The target is a DUF6966 domain-containing protein from Tessaracoccus: MTNDQDVQARTASFLAHAREVEAILQEAGEVKWLQWISRAIADVEASRVAGFELVLAGFRGGMGSFNDFVIHPLNGHTVTRDAVEQVNDRLRREASAAVADARFVTRALGR

The starting binder is a nanobody, numbered sequentially along its chain: QVQLQESGGGLVQAGGSLRLTCALSERPGNPLAMGWFRQPPGKEREFVASLRWSDNSAHYTDSVKGRFTISRDNAENTLYLQMNSLKTEDTAVYYCAALVYDRELGRAFGEYWGQGTQVTVSS

The site centres on a target loop. Its Leu74 sits among the binder's Ala33, Phe37, Ser50 and Ala97, while its Val70 and His72 meet the binder's CDR3 loop. Nearby, target Arg81 and Glu85 form salt bridges with binder Glu111 and Arg107, respectively. All structures here are predicted, and the binding outcomes are computed from them, not measured.

Does Pro31Leu/Arg107Gln/Gly110Tyr help or harm binding? It is predicted to harm it badly. The candidate has no reliable placement on the target, so the starting design stays. Glutamine lacks the charge that paired Arg107 with target Glu85, a plausible cost, though the other changes could also contribute.

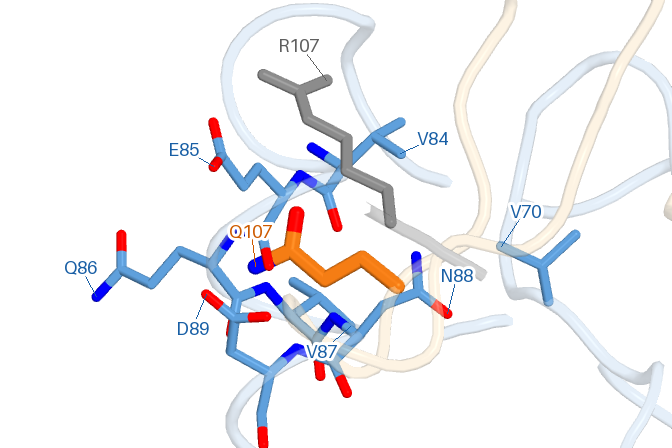
Arg107Gln overlaid on the earlier pose near target Glu85, with the old side chain gray, the new one orange and target residues blue. The close-ups each come from a single predicted structure, whose polar contacts are dashed; the text counts only contacts that most of the models share.

Is predicted binding up, down or flat after Tyr101Leu/Ala108Arg? Up, making this the best design so far. In CDR3, Leu101 rests against target Asp68, which the tyrosine only grazed. Arg108 reaches where alanine could not, hydrogen bonding to the target's Asn67 backbone despite lying against the similarly charged Arg92. Either change could account for the gain.

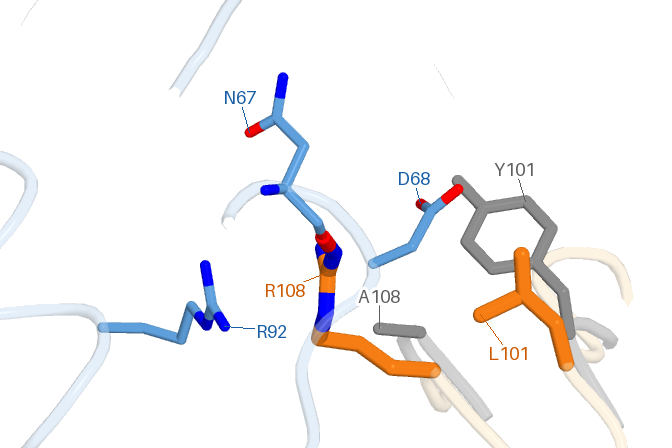
Ala108Arg and Tyr101Leu with target Asn67, Asp68 and Arg92.

Would Met34Phe/Arg103Leu hurt how this binder sticks? Yes, it's predicted to hurt, and the pair is dropped. Position 34 in CDR1 only brushes target Leu74 with either side chain. The likelier cost is in CDR3, where neutral leucine gives up Arg103's salt bridge to target Asp68.

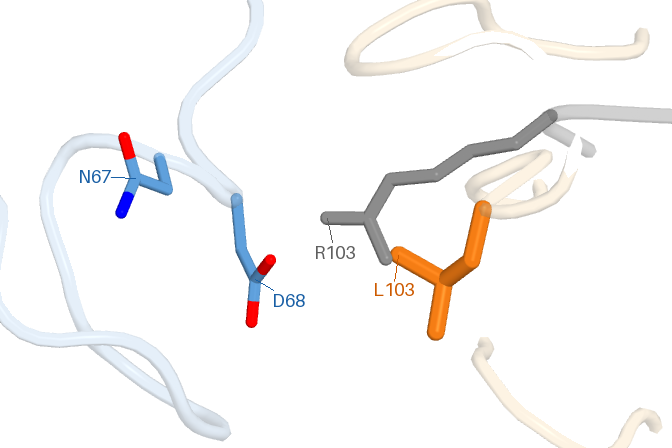
Arg103Leu with target Asn67 and Asp68.

Is Leu99Ile/Leu101Glu/Phe109Ile predicted to strengthen or weaken binding? To weaken it, so these CDR3 changes are left behind. Glu101 puts a negative charge beside the target's negative Asp68. Ile109 keeps target Val70 but loses Val84, and Ile99 trades target Val70 for Leu74. Repulsion and reduced packing may both matter.

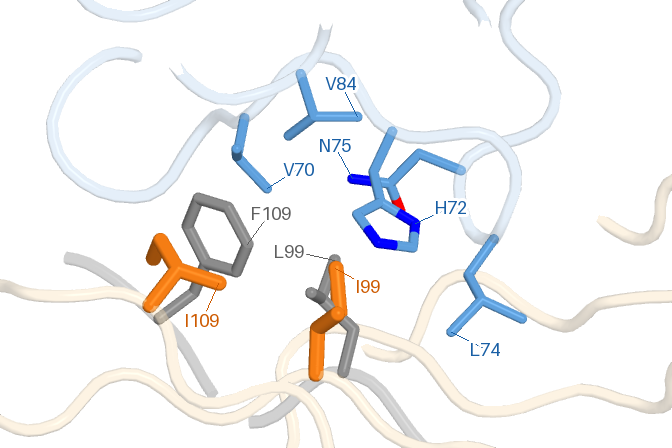
Leu99Ile and Phe109Ile with target Val70, His72, Leu74 and Val84.

What's the verdict on Asn30Met/Ala33Ile/Arg52Tyr? Strongly detrimental in the prediction, with no dependable complex, and none is kept. Tyrosine cannot reproduce the salt bridge from CDR2's Arg52 to target Glu30, and may forfeit its hydrogen bonds to target Asn75 and His77. Isoleucine at 33 might also crowd target Leu74.

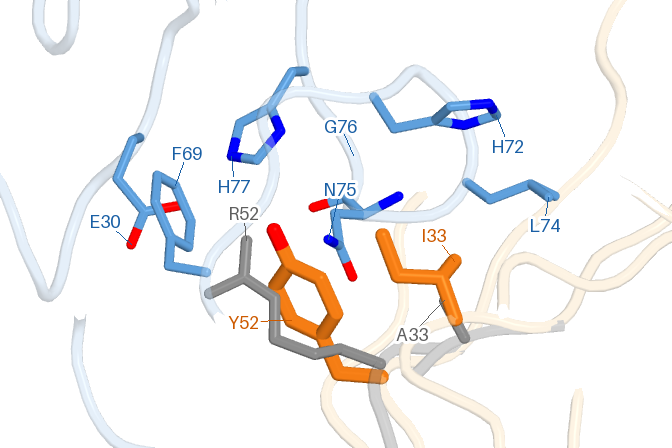
Arg52Tyr and Ala33Ile overlaid on the earlier pose near target Glu30, Leu74, Asn75 and His77.

Does Ala33Gly/Leu105Gly/Phe109Tyr help or harm binding? It is predicted to help, and becomes the best design so far. Tyr109 preserves the aromatic packing against target Val70 and Val84, Gly33 eases away from target Leu74, and position 105 has no lasting contact either way. Neighbours adjust: binder Leu32 moves from target Met63 to Val70, and binder Arg52 gains a hydrogen bond to target Asn75. The loop may be seated better, but no single change can claim the credit.

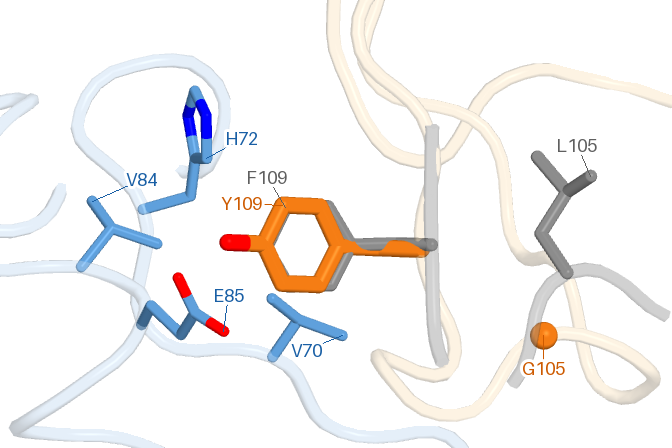
Phe109Tyr and Leu105Gly with target Val70, His72, Val84 and Glu85.

Is predicted binding up, down or flat after Gly35Lys/His59Phe/Leu101Val? Sharply down. The candidate finds no convincing fit and is discarded. Binder Gly35 lies beside target Leu74, where a long, charged lysine probably has no room. The other changes could also disturb His59's contact with target Gly76 and Leu101's with target Asp68.

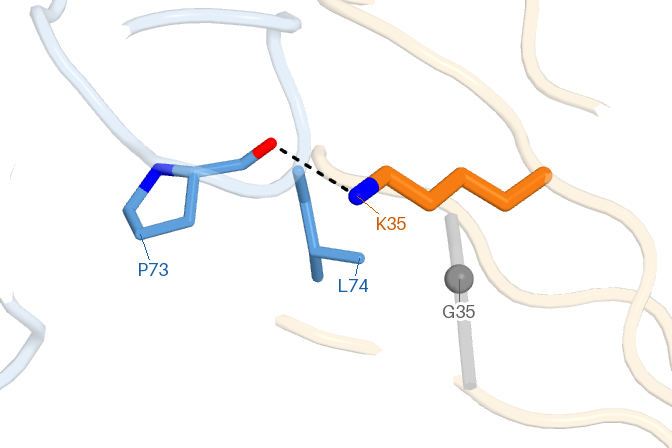
Gly35Lys with target Pro73 and Leu74.

Would Ser50Tyr/Arg52Ile/Arg103Ala hurt binding? Yes, it's predicted to hurt severely, leaving the binder's placement uncertain, so it is dropped. Small Ser50 in CDR2 hydrogen bonds to the target's Pro73 backbone, in a space tyrosine may overfill. Replacing the arginines also removes the charges that paired with target Glu30 and Asp68.

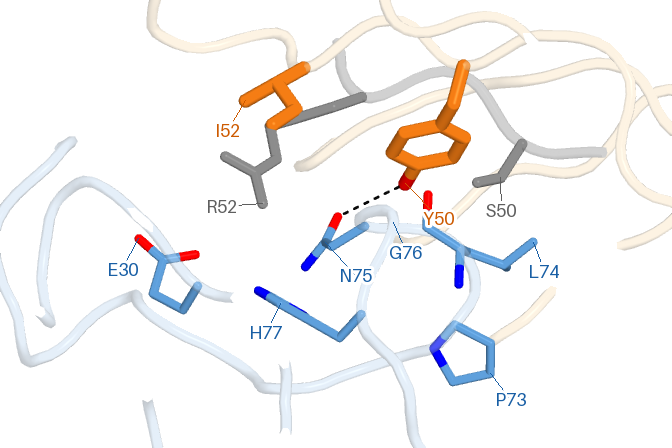
Ser50Tyr and Arg52Ile with target Glu30 and Pro73 through His77.

Is Leu32Glu/Leu51Pro/Arg108Gly predicted to strengthen or weaken binding? To weaken it greatly, so nothing carries forward. Glu32 abandons leucine's hydrophobic contact with target Val70. Gly108 loses both the hydrogen bond to target Asn67 and the salt bridge that Arg108 now makes with target Asp68. Proline at 51 may also strain CDR2.

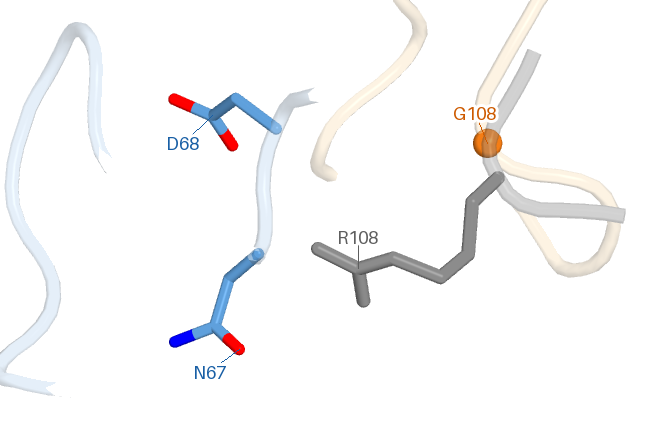
Arg108Gly with target Asn67 and Asp68.

What's the verdict on Gly35Gln/Arg108Tyr/Tyr109Phe? Very detrimental to predicted binding, and with no trustworthy complex it is set aside. Phenylalanine served at 109 earlier, so suspicion falls on the added bulk at 35, beside target Leu74, and the missing positive charge at 108, beside target Asp68.

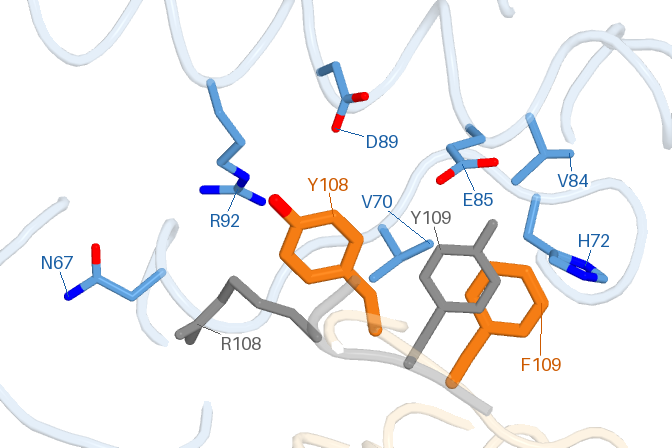
Tyr109Phe and Arg108Tyr with target Asn67, Val70, Val84 and Arg92.

Does Pro31Leu/Gly106Pro/Gly110Lys help or harm binding? It is predicted to help, giving a new best design so far. The contacts don't explain why: none of these positions steadily touches the target before or after, and binder Arg52 even loses its salt bridge to target Glu30. Exchanging prolines and glycines may alter the shape or stiffness of CDR1 and CDR3. Pro31Leu also appeared in the first candidate, so a poor result for a group need not condemn each member.

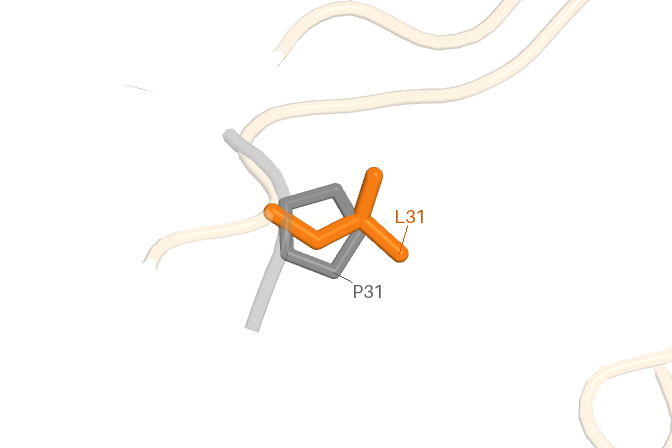
Pro31Leu, with no target residue close enough to draw.

Is predicted binding up, down or flat after Leu32Gln/Leu101Asn? Down, so both leucines stay. Asn101 adds a hydrogen bond to the target's Asp68 backbone, but Gln32 lets go of target Val70, and binder Arg108 loses its salt bridge to Asp68. The new bond apparently doesn't cover those losses.

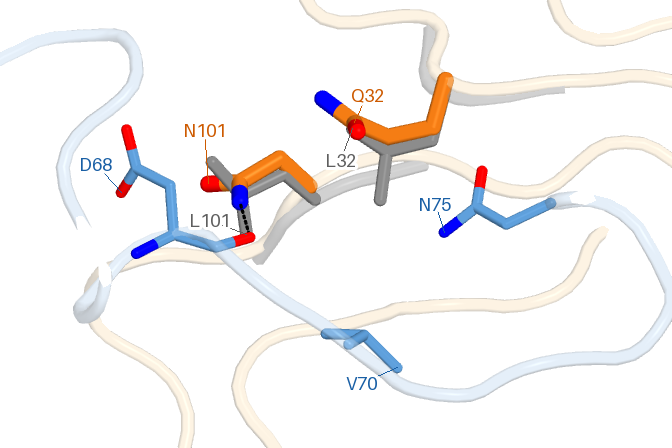
Leu101Asn and Leu32Gln with target Asp68, Val70 and Asn75.

Would Ala98Asp/Glu111Asp hurt binding? Yes, it's predicted to hurt a great deal. No clear binding arrangement emerges, and neither CDR3 change is kept. Glu111 links to target His72 and Arg81, and aspartate, with the same charge on a shorter arm, may fall short. Asp98 also introduces charge near the target's hydrophobic Leu74.

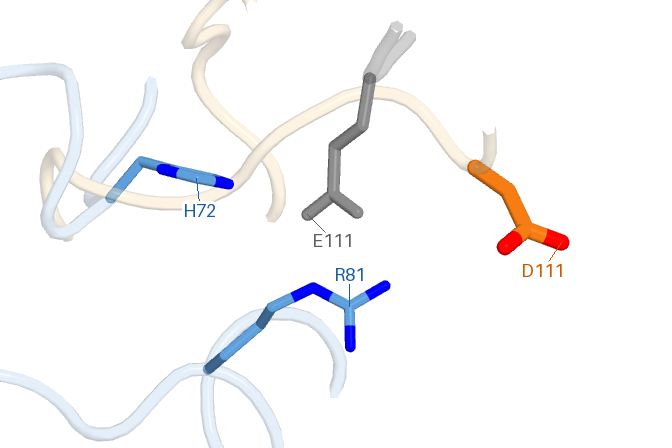
Glu111Asp overlaid on the earlier pose near target His72 and Arg81.

Is Ser50Glu/Tyr109Glu predicted to strengthen or weaken binding? To weaken it drastically, and the candidate, which cannot be placed reliably, is dropped. Ser50 lay against target Leu74, while Tyr109 covered target Val70, His72 and Val84. Burying acids against these largely nonpolar surfaces is probably costly, because charged groups must shed water to get there.

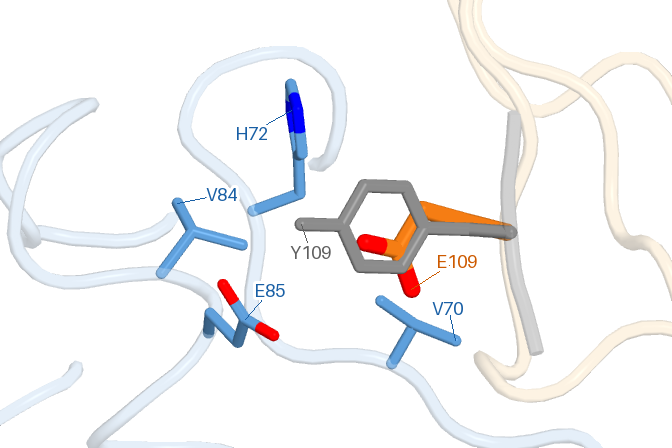
Tyr109Glu with target Val70, His72, Val84 and Glu85.

What's the verdict on Ser50Asp/Arg52Tyr? Highly detrimental, as modelled, so CDR2 stays as it is. The new side chains still touch target Leu74 and Asn75, but the hydrogen bonds to the target's Pro73 and Asn75 backbone vanish. Simply touching this loop seems a poor substitute for bonding to it.

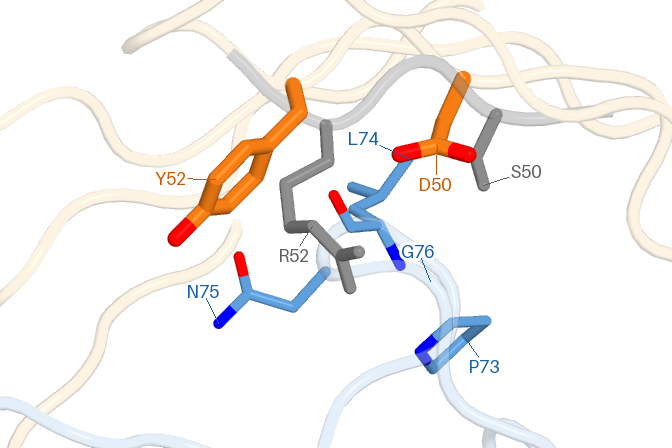
Ser50Asp and Arg52Tyr with target Pro73 through Gly76.

Does Ser50Asp/Arg108Ile/Tyr109Phe help or harm binding? It is predicted to do serious harm, and is not adopted. Phe109 keeps tyrosine's packing partners, which points to the other changes. Ile108 loses arginine's polar links to target Asn67 and Asp68, while Asp50 exchanges the backbone hydrogen bond at target Pro73 for one at Gly76.

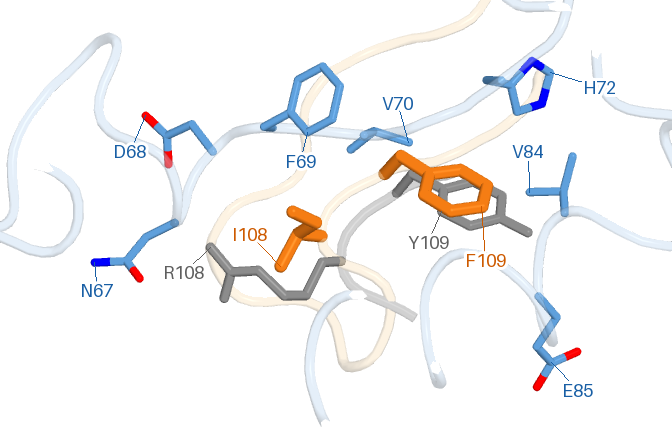
Tyr109Phe and Arg108Ile with target Asn67, Asp68, Val70, His72 and Val84.

Is predicted binding up, down or flat after Leu32Met/Gly33Val? Down, so neither CDR1 change is kept. Met32 still meets target Val70, and Val33 now presses against target Leu74, yet binder Ser50 and Arg52 lose their hydrogen bonds to the target backbone. Extra bulk may nudge the target loop out of line with CDR2.

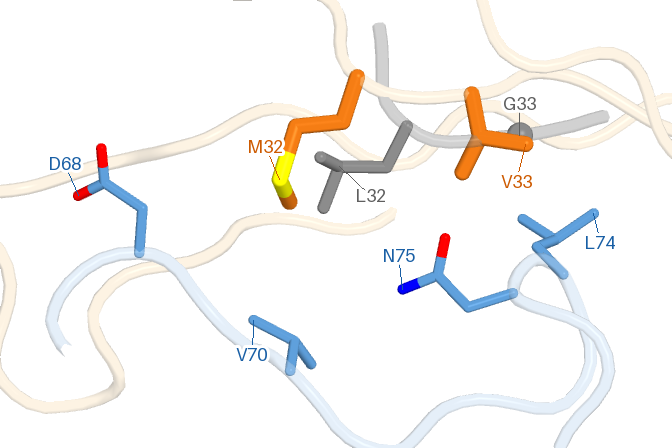
Leu32Met and Gly33Val with target Val70, Leu74 and Asn75.

The best design overall combines Tyr101Leu/Ala108Arg, Ala33Gly/Leu105Gly/Phe109Tyr and Pro31Leu/Gly106Pro/Gly110Lys. Its interface is confidently modelled, and it is predicted to bind far better than the starting nanobody.

Its sequence is: QVQLQESGGGLVQAGGSLRLTCALSERPGNLLGMGWFRQPPGKEREFVASLRWSDNSAHYTDSVKGRFTISRDNAENTLYLQMNSLKTEDTAVYYCAALVLDREGPRRYKEYWGQGTQVTVSS

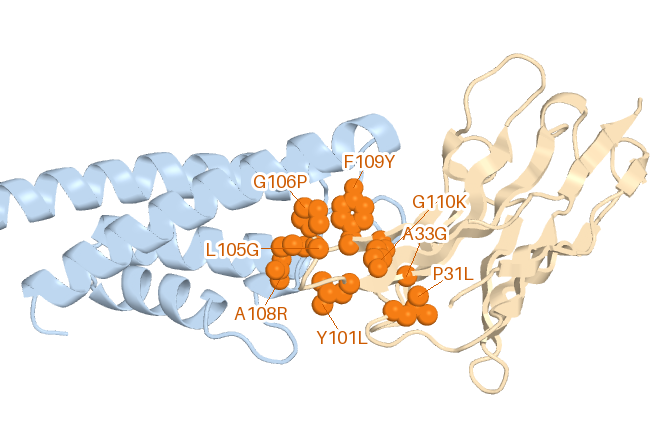
The final complex, with the target pale blue, the binder pale orange and side chains that differ from the start as orange spheres.

What does this target want? Every candidate bundles changes, so the lessons for individual positions are inferences. The predictions favor an uncrowded hydrophobic seat for target Pro73 and Leu74, built from binder Phe37, Phe47, Ala97 and Leu99, with small residues at 33 and 35. Beside it, they favor hydrogen bond donors, binder Ser50 and Arg52, holding the target loop's backbone. Target Val70 is best matched by leucine at binder position 32 and an aromatic ring at 109.

Around that core, the predictions favor complementary charges: binder Arg103 and Arg108 at target Asp68, with Leu101 alongside, binder Arg107 at target Glu85, and binder Glu111 at target Arg81. They argue against trimming those long side chains, adding bulk around target Leu74, or placing acids beside target Asp68 or against the hydrophobic core.